Reshaping a minibinder against dihydroorotate dehydrogenase B

Our starting design is an 86-residue minibinder that lays its first strand alongside a strand of its target, the catalytic subunit of bacterial dihydroorotate dehydrogenase B.

Starting design: PGLFIILPFKKDGKNYEELYYLKKGKLTKIEPSVIKPNSKIDLKFEKDGKIKIYIDTDNNGKSKLYDASGKQLDKKEYTNYDIAHS

Target: MGMAIDIRTWRPVLGNVVGGLSGPAIKPVALRMVWQVASAVKVPVVGMGGIMSAEDAIEFLLAGASAVSVGTANFVNPLAVVEIAEGIERYLGERGIENIADIVGMLKTE

Modelled complex:
């Protein structure tokens, strides 16, 4: 059972996500796992699995990840880390968010 | 606090990792960049809001300690026991 998060509303996207466990398709499963683990532990959680964009990384942050791992995107695009970092900063700026840590775990489930 | 970004990659059949720190639009590469695959990274948040980064770059159960700017804080090697009780 997978998960997707709407980064505009900080709420889950309704519906099930079904797919293979490869490349970008693994993200919904990994995202769900991060959310479950981050909800159960007090230590930092690393979000990884299918992060291809800044938007993907932001979903993991909202789910409770304190760090992200960008493996798949780097294989396809050697500039992925720079592009993801720039996209995150753009997102934060557009929303008036000064500290990236302020969105960690802010997924709204009610 | 900022965001740590781990960049795994393969070179000549071996897995490597690099560590980056993103804060206030600045992306900084944390030294040492990981040479060996399966390096273990442990993050500890201190009461004063500072962060300690323990990296086992040799995958031998011994970690070195870094701050958020990527500077190595001392030359000590930390075991998993040391990290858990630090």
């Amino acid at each position: 059972m997978g998960m997707a998060i709407d980064i505009r509303t900080w709420r889950p996207v309704l519906g099930n996500v079904v797919g293979g466990l490869s490349g970008p398709a693994i993200k919904p499963v990994a995202l769900r796992m991060v959310w479950q683990v981050a909800s159960a532990v007090k230590v930092p959680v690393v979000g990884m699995g299918g992060i291809m964009s800044a938007e993907d990384a932001i979903e993991f942050l909202l789910a409770g990840a304190s760090a992200v791992s960008v493996g798949t995107a780097n294989f396809v695009n050697p500039l992925a880390v720079v592009e993801i970092a720039e996209g995150i900063e753009r997102y934060l700026g557009e929303r008036g968010i000064e500290n990236i840590a302020d969105i960690v775990g802010m997924l709204k489930t009610e | 606090p900022g965001l740590f970004i781990i960049l795994p990659f393969k070179k000549d059949g071996k897995n490597y990792e690099e560590l980056y720190y993103l804060k206030k639009g600045k992306l900084t590469k944390i030294e040492p960049s990981v040479i060996k695959p399966n390096s273990k990274i442990d993050l500890k948040f201190e009461k004063d809001g500072k962060i300690k980064i323990y990296i086992d770059t040799d995958n031998n159960g011994k970690s070195k300690l870094y701050d958020a700017s990527g500077k190595q804080l001392d030359k000590k090697e930390y075991t998993n026991y040391d990290i858990a009780h630090s």

Every structure and verdict here comes from computation, with no experiment behind it.

The binder's Phe4 and Ile6 pair through backbone hydrogen bonds with target Val68 and Val70. Binder Leu3 nestles among target Leu61, Ala67 and Ile100, while binder Ile5 and Leu7 reach target Val81. From the next two strands, binder Tyr20, Leu22 and Leu27 cover the target's helical face from Val81 to Glu89. Each mutant is made from the best design so far, which we call the template.

Problem. Should we consider I6V a downgrade from the template?

Solution. No, it is predicted to be a lateral move. Binder Val6 loses isoleucine's contact with target Val46 but still touches target Ser69 and keeps the strand pairing. The extra carbon seems dispensable, and the template stays.

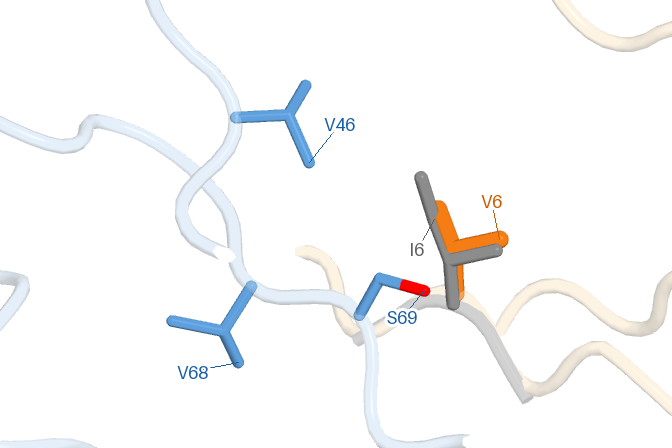
I6V beside target Val46, Val68 and Ser69, with the old side chain gray, the new one orange and target residues blue. Each close-up shows one of several predicted models, with close polar atoms joined by dashes; only those that persist from model to model count as bonds in the text.

Problem. Classify the effect of I5D on predicted affinity: enhancing, neutral or detrimental?

Solution. Severely detrimental. Ile5, on the binder's first strand, rests against target Val68 and Val81, and with aspartate there the binder cannot be reliably placed. Burying a charge between valines is probably too costly.

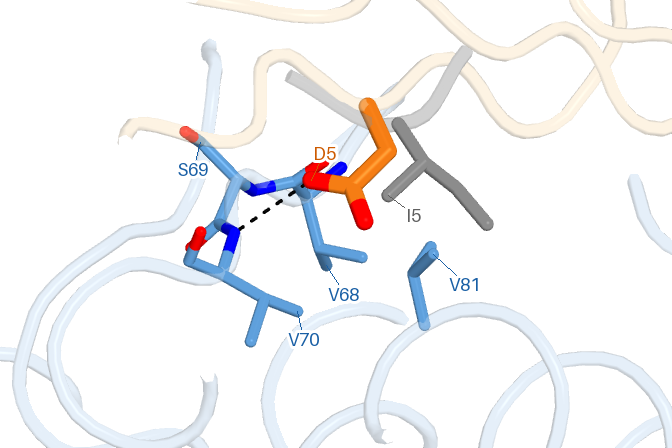
I5D with target Val68, Ser69, Val70 and Val81.

Problem. What would you expect L27H with F45M to do to binding, if anything?

Solution. The prediction is a sharp weakening, with no convincing bound arrangement. Binder Leu27 covers target Val81, Val82 and Ala85, whereas binder Phe45, on the fourth strand, has no consistent partner. Polar histidine may suit that greasy patch poorly, but we cannot separate the two replacements.

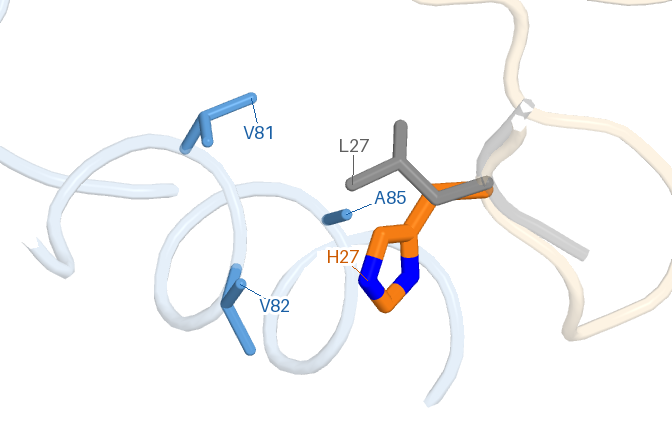
L27H with target Val81, Val82 and Ala85.

Problem. Claim: the L3G mutant binds better than the template. Agree or disagree?

Solution. Disagree; it is predicted to bind far worse, and its placement becomes uncertain. Glycine removes the side chain that binder Leu3 fits among target Leu61, Ala67 and Ile100, presumably taking away a hydrophobic anchor.

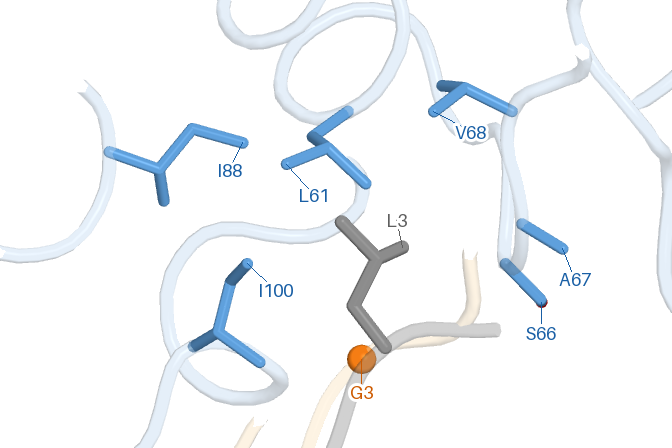
L3G among target residues including Leu61, Ala67 and Ile100.

Problem. Does the mutant carrying P1M and L3F bind more tightly or more loosely?

Solution. More loosely, by prediction. In the template, binder Pro1 touches target Ala101 and binder Leu3 occupies the neighbouring hollow; the mutant has no dependable position. Phenylalanine may be too bulky for that hollow, though the methionine could also be responsible.

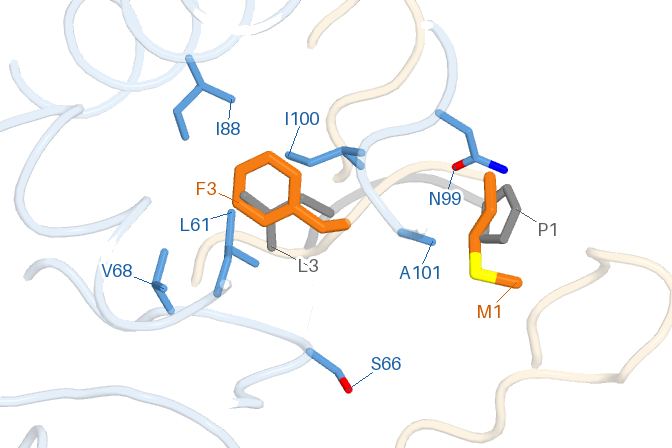
P1M and L3F near target Leu61, Ile100 and Ala101.

Problem. Is P8V a downgrade from the template?

Solution. No, a predicted upgrade. Binder Pro8 leans on target Val70 and Gly71, but proline has no amide hydrogen to donate. Valine has one, and it forms a backbone hydrogen bond with target Val70. Extending the strand pairing apparently outweighs the contacts lost between binder Ile6 and target Val46, and between binder Leu7 and target Asn74. P8V enters the template.

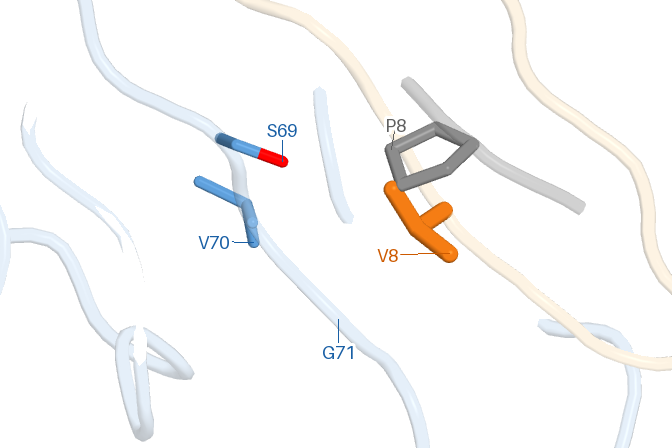
P8V with target Ser69, Val70 and Gly71.

Problem. How would you classify L27M: enhancing, neutral or detrimental?

Solution. Strongly detrimental to predicted affinity. Leucine on the binder's third strand fits against target Val81, Val82 and Ala85, while methionine yields no trustworthy complex. Both are hydrophobic, so this patch seems to care about shape too, preferring a compact branch to a flexible chain.

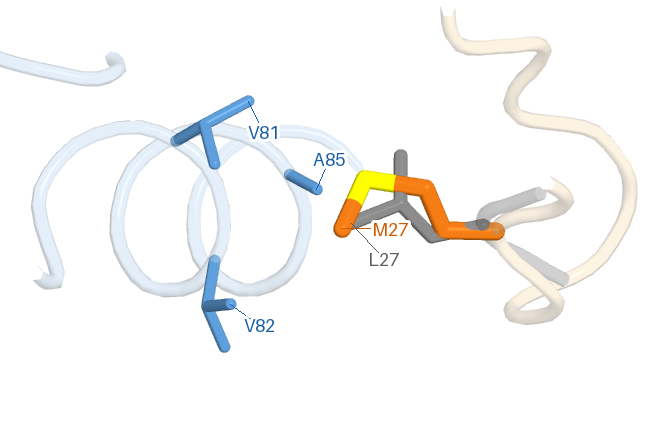
L27M with target Val81, Val82 and Ala85.

Problem. What do you expect I6Y with K24L to do to binding strength?

Solution. Weaken it, the prediction says. Binder Tyr6 keeps the strand pairing and the contact with target Ser69. Binder loop position 24 only grazes the target around Glu89, whether as lysine or leucine, and binder Leu7 even gains contact with target Val70. These contacts do not explain the decline.

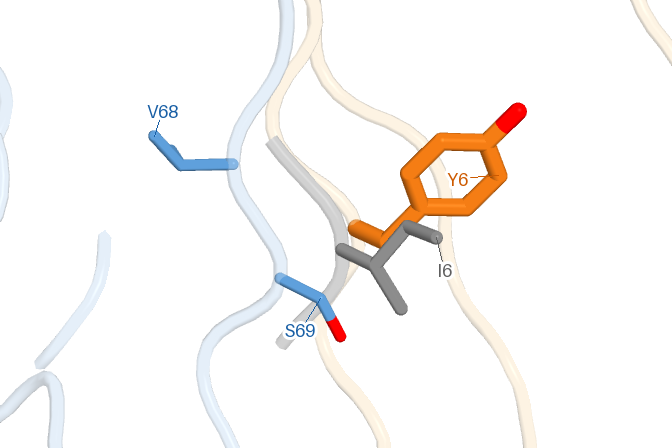
I6Y with target Val68 and Ser69.

Problem. Claim: K44P with F45L makes a better binder. Agree or disagree?

Solution. Agree; predicted binding is far better. On the binder's fourth strand, Lys44 has no regular partner, and the proline replacing it brushes target Val46 and Ala67. Binder Leu45 keeps phenylalanine's contact with the target's own Pro44 but lets go of target Ala67. Binder Leu43 now meets target Pro44 too, and binder Leu7 reaches target Val76. The strand may seat more comfortably, though neither replacement can take the credit alone. Both join the template.

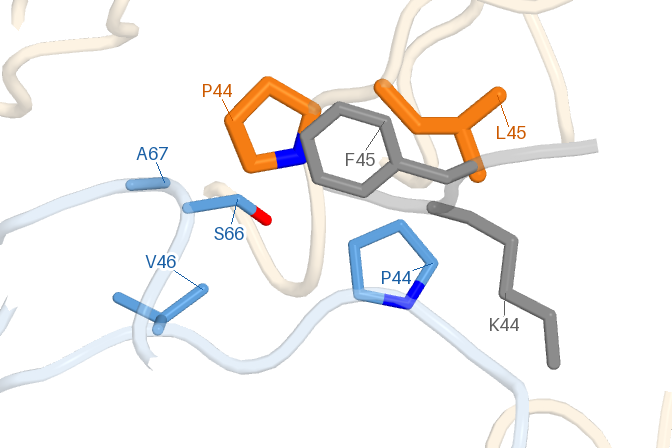
K44P and F45L with target Pro44, Val46, Ser66 and Ala67.

Problem. Would you say L7Q with L22Y holds the target more tightly or more loosely?

Solution. Much more loosely, as modelled. Binder Gln7 trades contact with target Val76 for a hydrogen bond to target Asn74. Binder Tyr22 hydrogen-bonds to target Glu89 but loses leucine's contacts with target Ile88 and Ile100. The whole binder shifts, parting its Leu3 from target Ala67 and its Leu43 from target Pro44. The new polar bonds apparently fail to repay the disturbed packing.

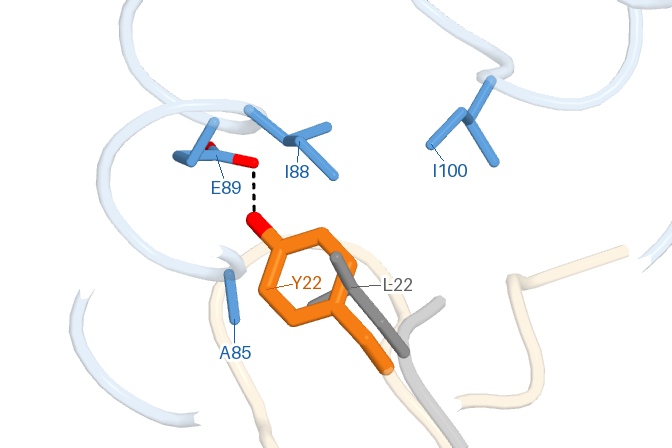
L22Y with target Ala85, Ile88, Glu89 and Ile100.

Problem. Should Y20L count as a downgrade?

Solution. Yes, a predicted downgrade. Leucine on the binder's second strand still touches target Val81, but the binder moves. It gains hydrogen bonds to target Ser69 and Asn74 while losing contacts with target Ala67 and Val76. The larger tyrosine may prop it at a better angle.

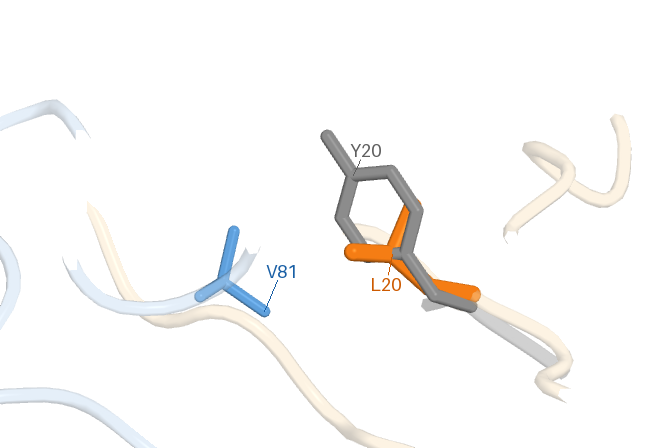
Y20L with target Val81.

Problem. Is G2H enhancing, neutral or detrimental?

Solution. Highly detrimental to computed affinity. This binder loop position skims target Ser66 either way, and histidine also grazes target Ile100. The losses appear elsewhere: binder Leu3, Leu7 and Leu22 release target Leu61, Val76 and Ile88, respectively. Perhaps glycine's smallness or flexibility lets those side chains settle.

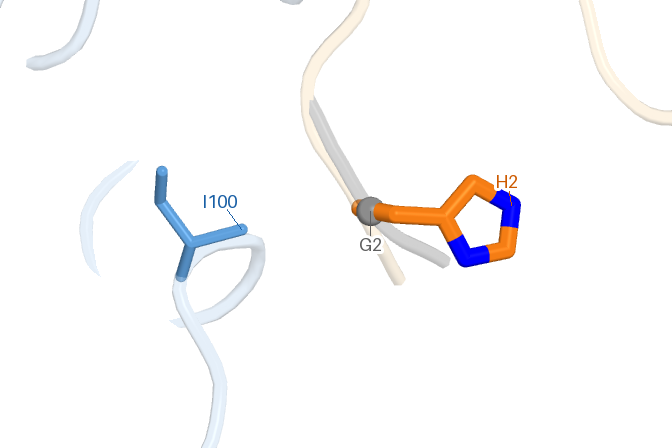
G2H with target Ile100.

Problem. What, if anything, should G25R do to binding?

Solution. It is expected to weaken it greatly. Gly25, in the loop between the binder's second and third strands, makes a backbone hydrogen bond to target Glu89. Arginine lies against that glutamate, but the bond disappears and the binder shifts, losing contacts with target Val76 and Pro44. Opposite charges look attractive, yet this turn probably needs a backbone shape that glycine adopts more easily.

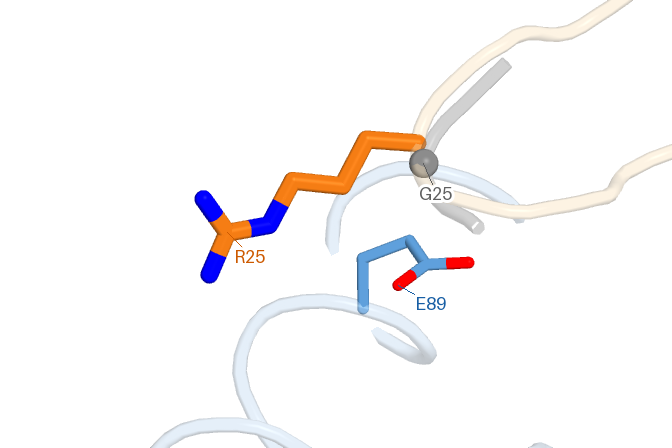
G25R with target Glu89.

Problem. Claim: L43F with I83V improves on the template. Agree or disagree?

Solution. Disagree; modelled binding is worse. Binder Leu43 sits snugly on target Pro44, whereas phenylalanine only brushes target Pro44 and Val46. Position 83, in the binder's helix, hardly reaches target Val43 in either form. The looser fit at 43 is a plausible cause, though it is not tested alone.

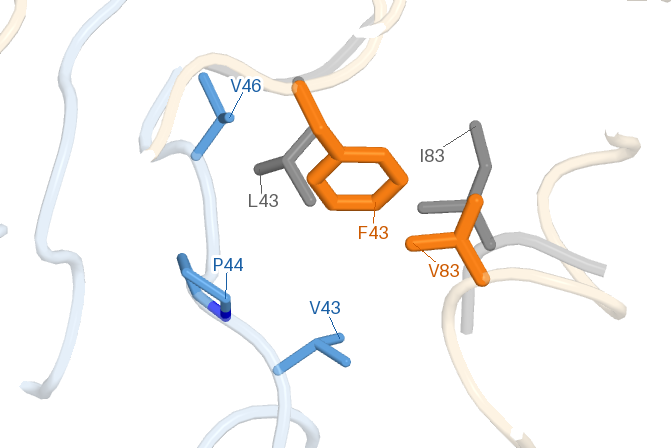
L43F and I83V with target Val43, Pro44 and Val46.

Problem. Does the K10P mutant bind more tightly or more loosely?

Solution. Neither; it is predicted to bind about as well. Binder Lys10, further along the first strand, has no lasting target contact, and proline just reaches target Thr72. Binder Leu7 and Phe9 leave target Val76, with Leu7 picking up target Val70, so the Val76 contacts seem negotiable. We keep the template.

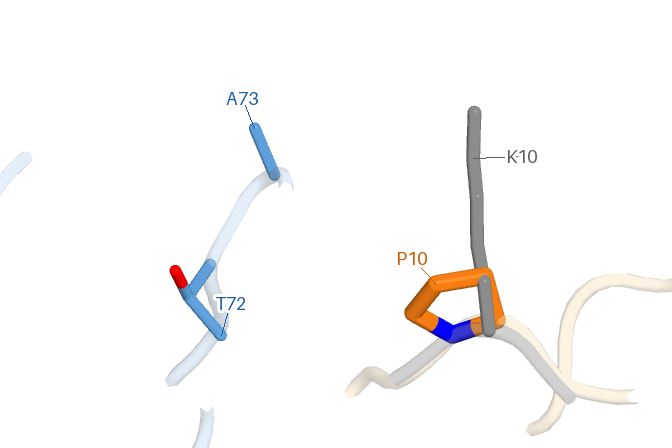
K10P with target Thr72 and Ala73.

Problem. Would you call L7K a downgrade?

Solution. No, the prediction is an upgrade. Binder Lys7 keeps leucine's contact with target Val81 and exchanges target Val76 for Asn74, although binder Leu27 slips off target Val81. Lysine may suit this partly polar spot because its carbon chain can pack while its charged tip stays in water. The backbone of binder Val8 also gains a hydrogen bond to target Asn74, but that bond appears with Y20L too, so it cannot guarantee improvement. L7K enters the template.

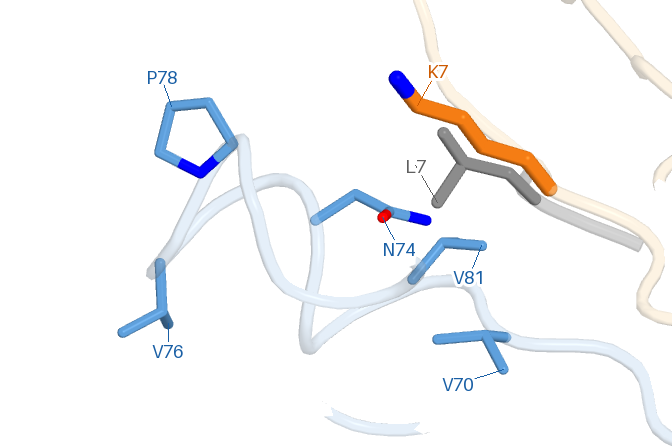
L7K with target Val70, Asn74, Val76, Pro78 and Val81.

Problem. Classify L45Y: enhancing, neutral or detrimental?

Solution. Neutral for predicted affinity. Binder Leu45 rests on target Pro44, which tyrosine touches only lightly. Close packing from this position seems optional, and the template keeps its leucine.

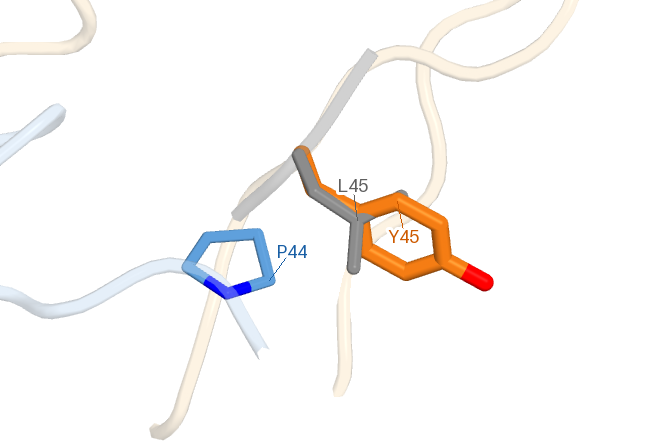
L45Y with target Pro44.

Problem. What would you expect I5G to do to binding?

Solution. Weaken it drastically, according to the prediction. Binder Ile5 bridges target Val68 and Val81; glycine scarcely reaches the former and loses the latter. Together with I5D, this suggests that avoiding charge is not enough, and that the space needs a hydrophobic side chain to fill it.

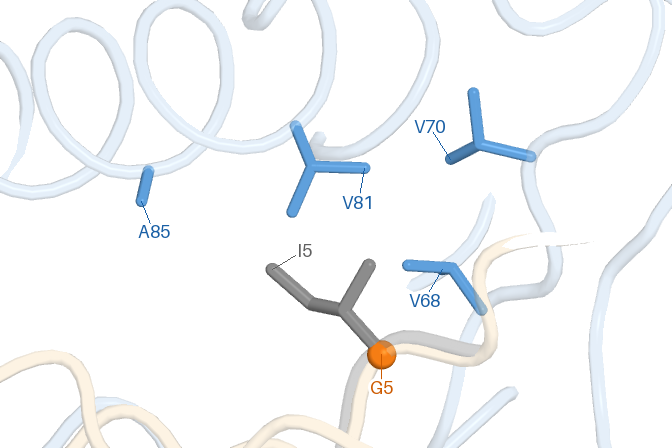
I5G with target Val68, Val70, Val81 and Ala85.

The best design overall carries L7K, P8V, K44P and F45L. Its interface is confidently modelled, and it is predicted to bind far better than the starting design.

Final design: PGLFIIKVFKKDGKNYEELYYLKKGKLTKIEPSVIKPNSKIDLPLEKDGKIKIYIDTDNNGKSKLYDASGKQLDKKEYTNYDIAHS

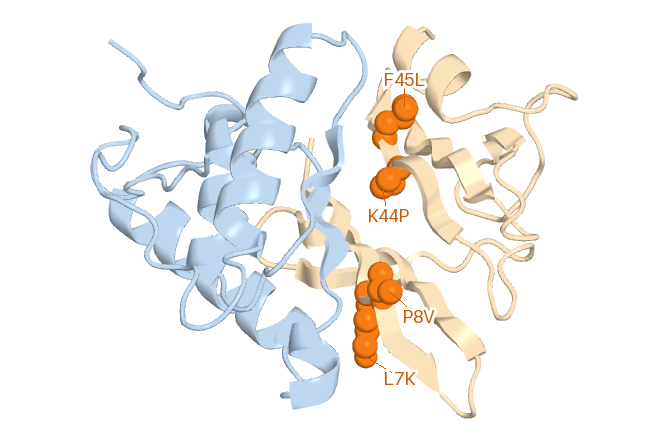
The final complex, with the target pale blue, the binder pale orange and the side chains that differ from the start as orange spheres.

What, then, does this target want? The predictions favor a binder strand whose positions 4, 6 and 8 pair with the backbone of target Val68 and Val70, with valine preferred to proline at 8. Around it they favor branched hydrophobic side chains: binder Leu3 by target Leu61 and Ile100, binder Ile5 between target Val68 and Val81, and binder Leu22 and Leu27 around target Ala85. They prefer tyrosine to leucine at binder position 20, and lysine to leucine at 7, beside target Asn74. On the binder's fourth strand, Leu43, Pro44 and Leu45 do well as a group, with the leucines against target Pro44.

The predictions tolerate valine at binder position 6, proline at 10 and tyrosine at 45. They argue against stripping the side chain from 3 or 5, putting aspartate at 5 or methionine at 27, and swapping the loop glycines at 2 and 25 for large residues. Aromatic rings at 3, 22 and 43 also look unpromising, although each is seen only alongside another replacement.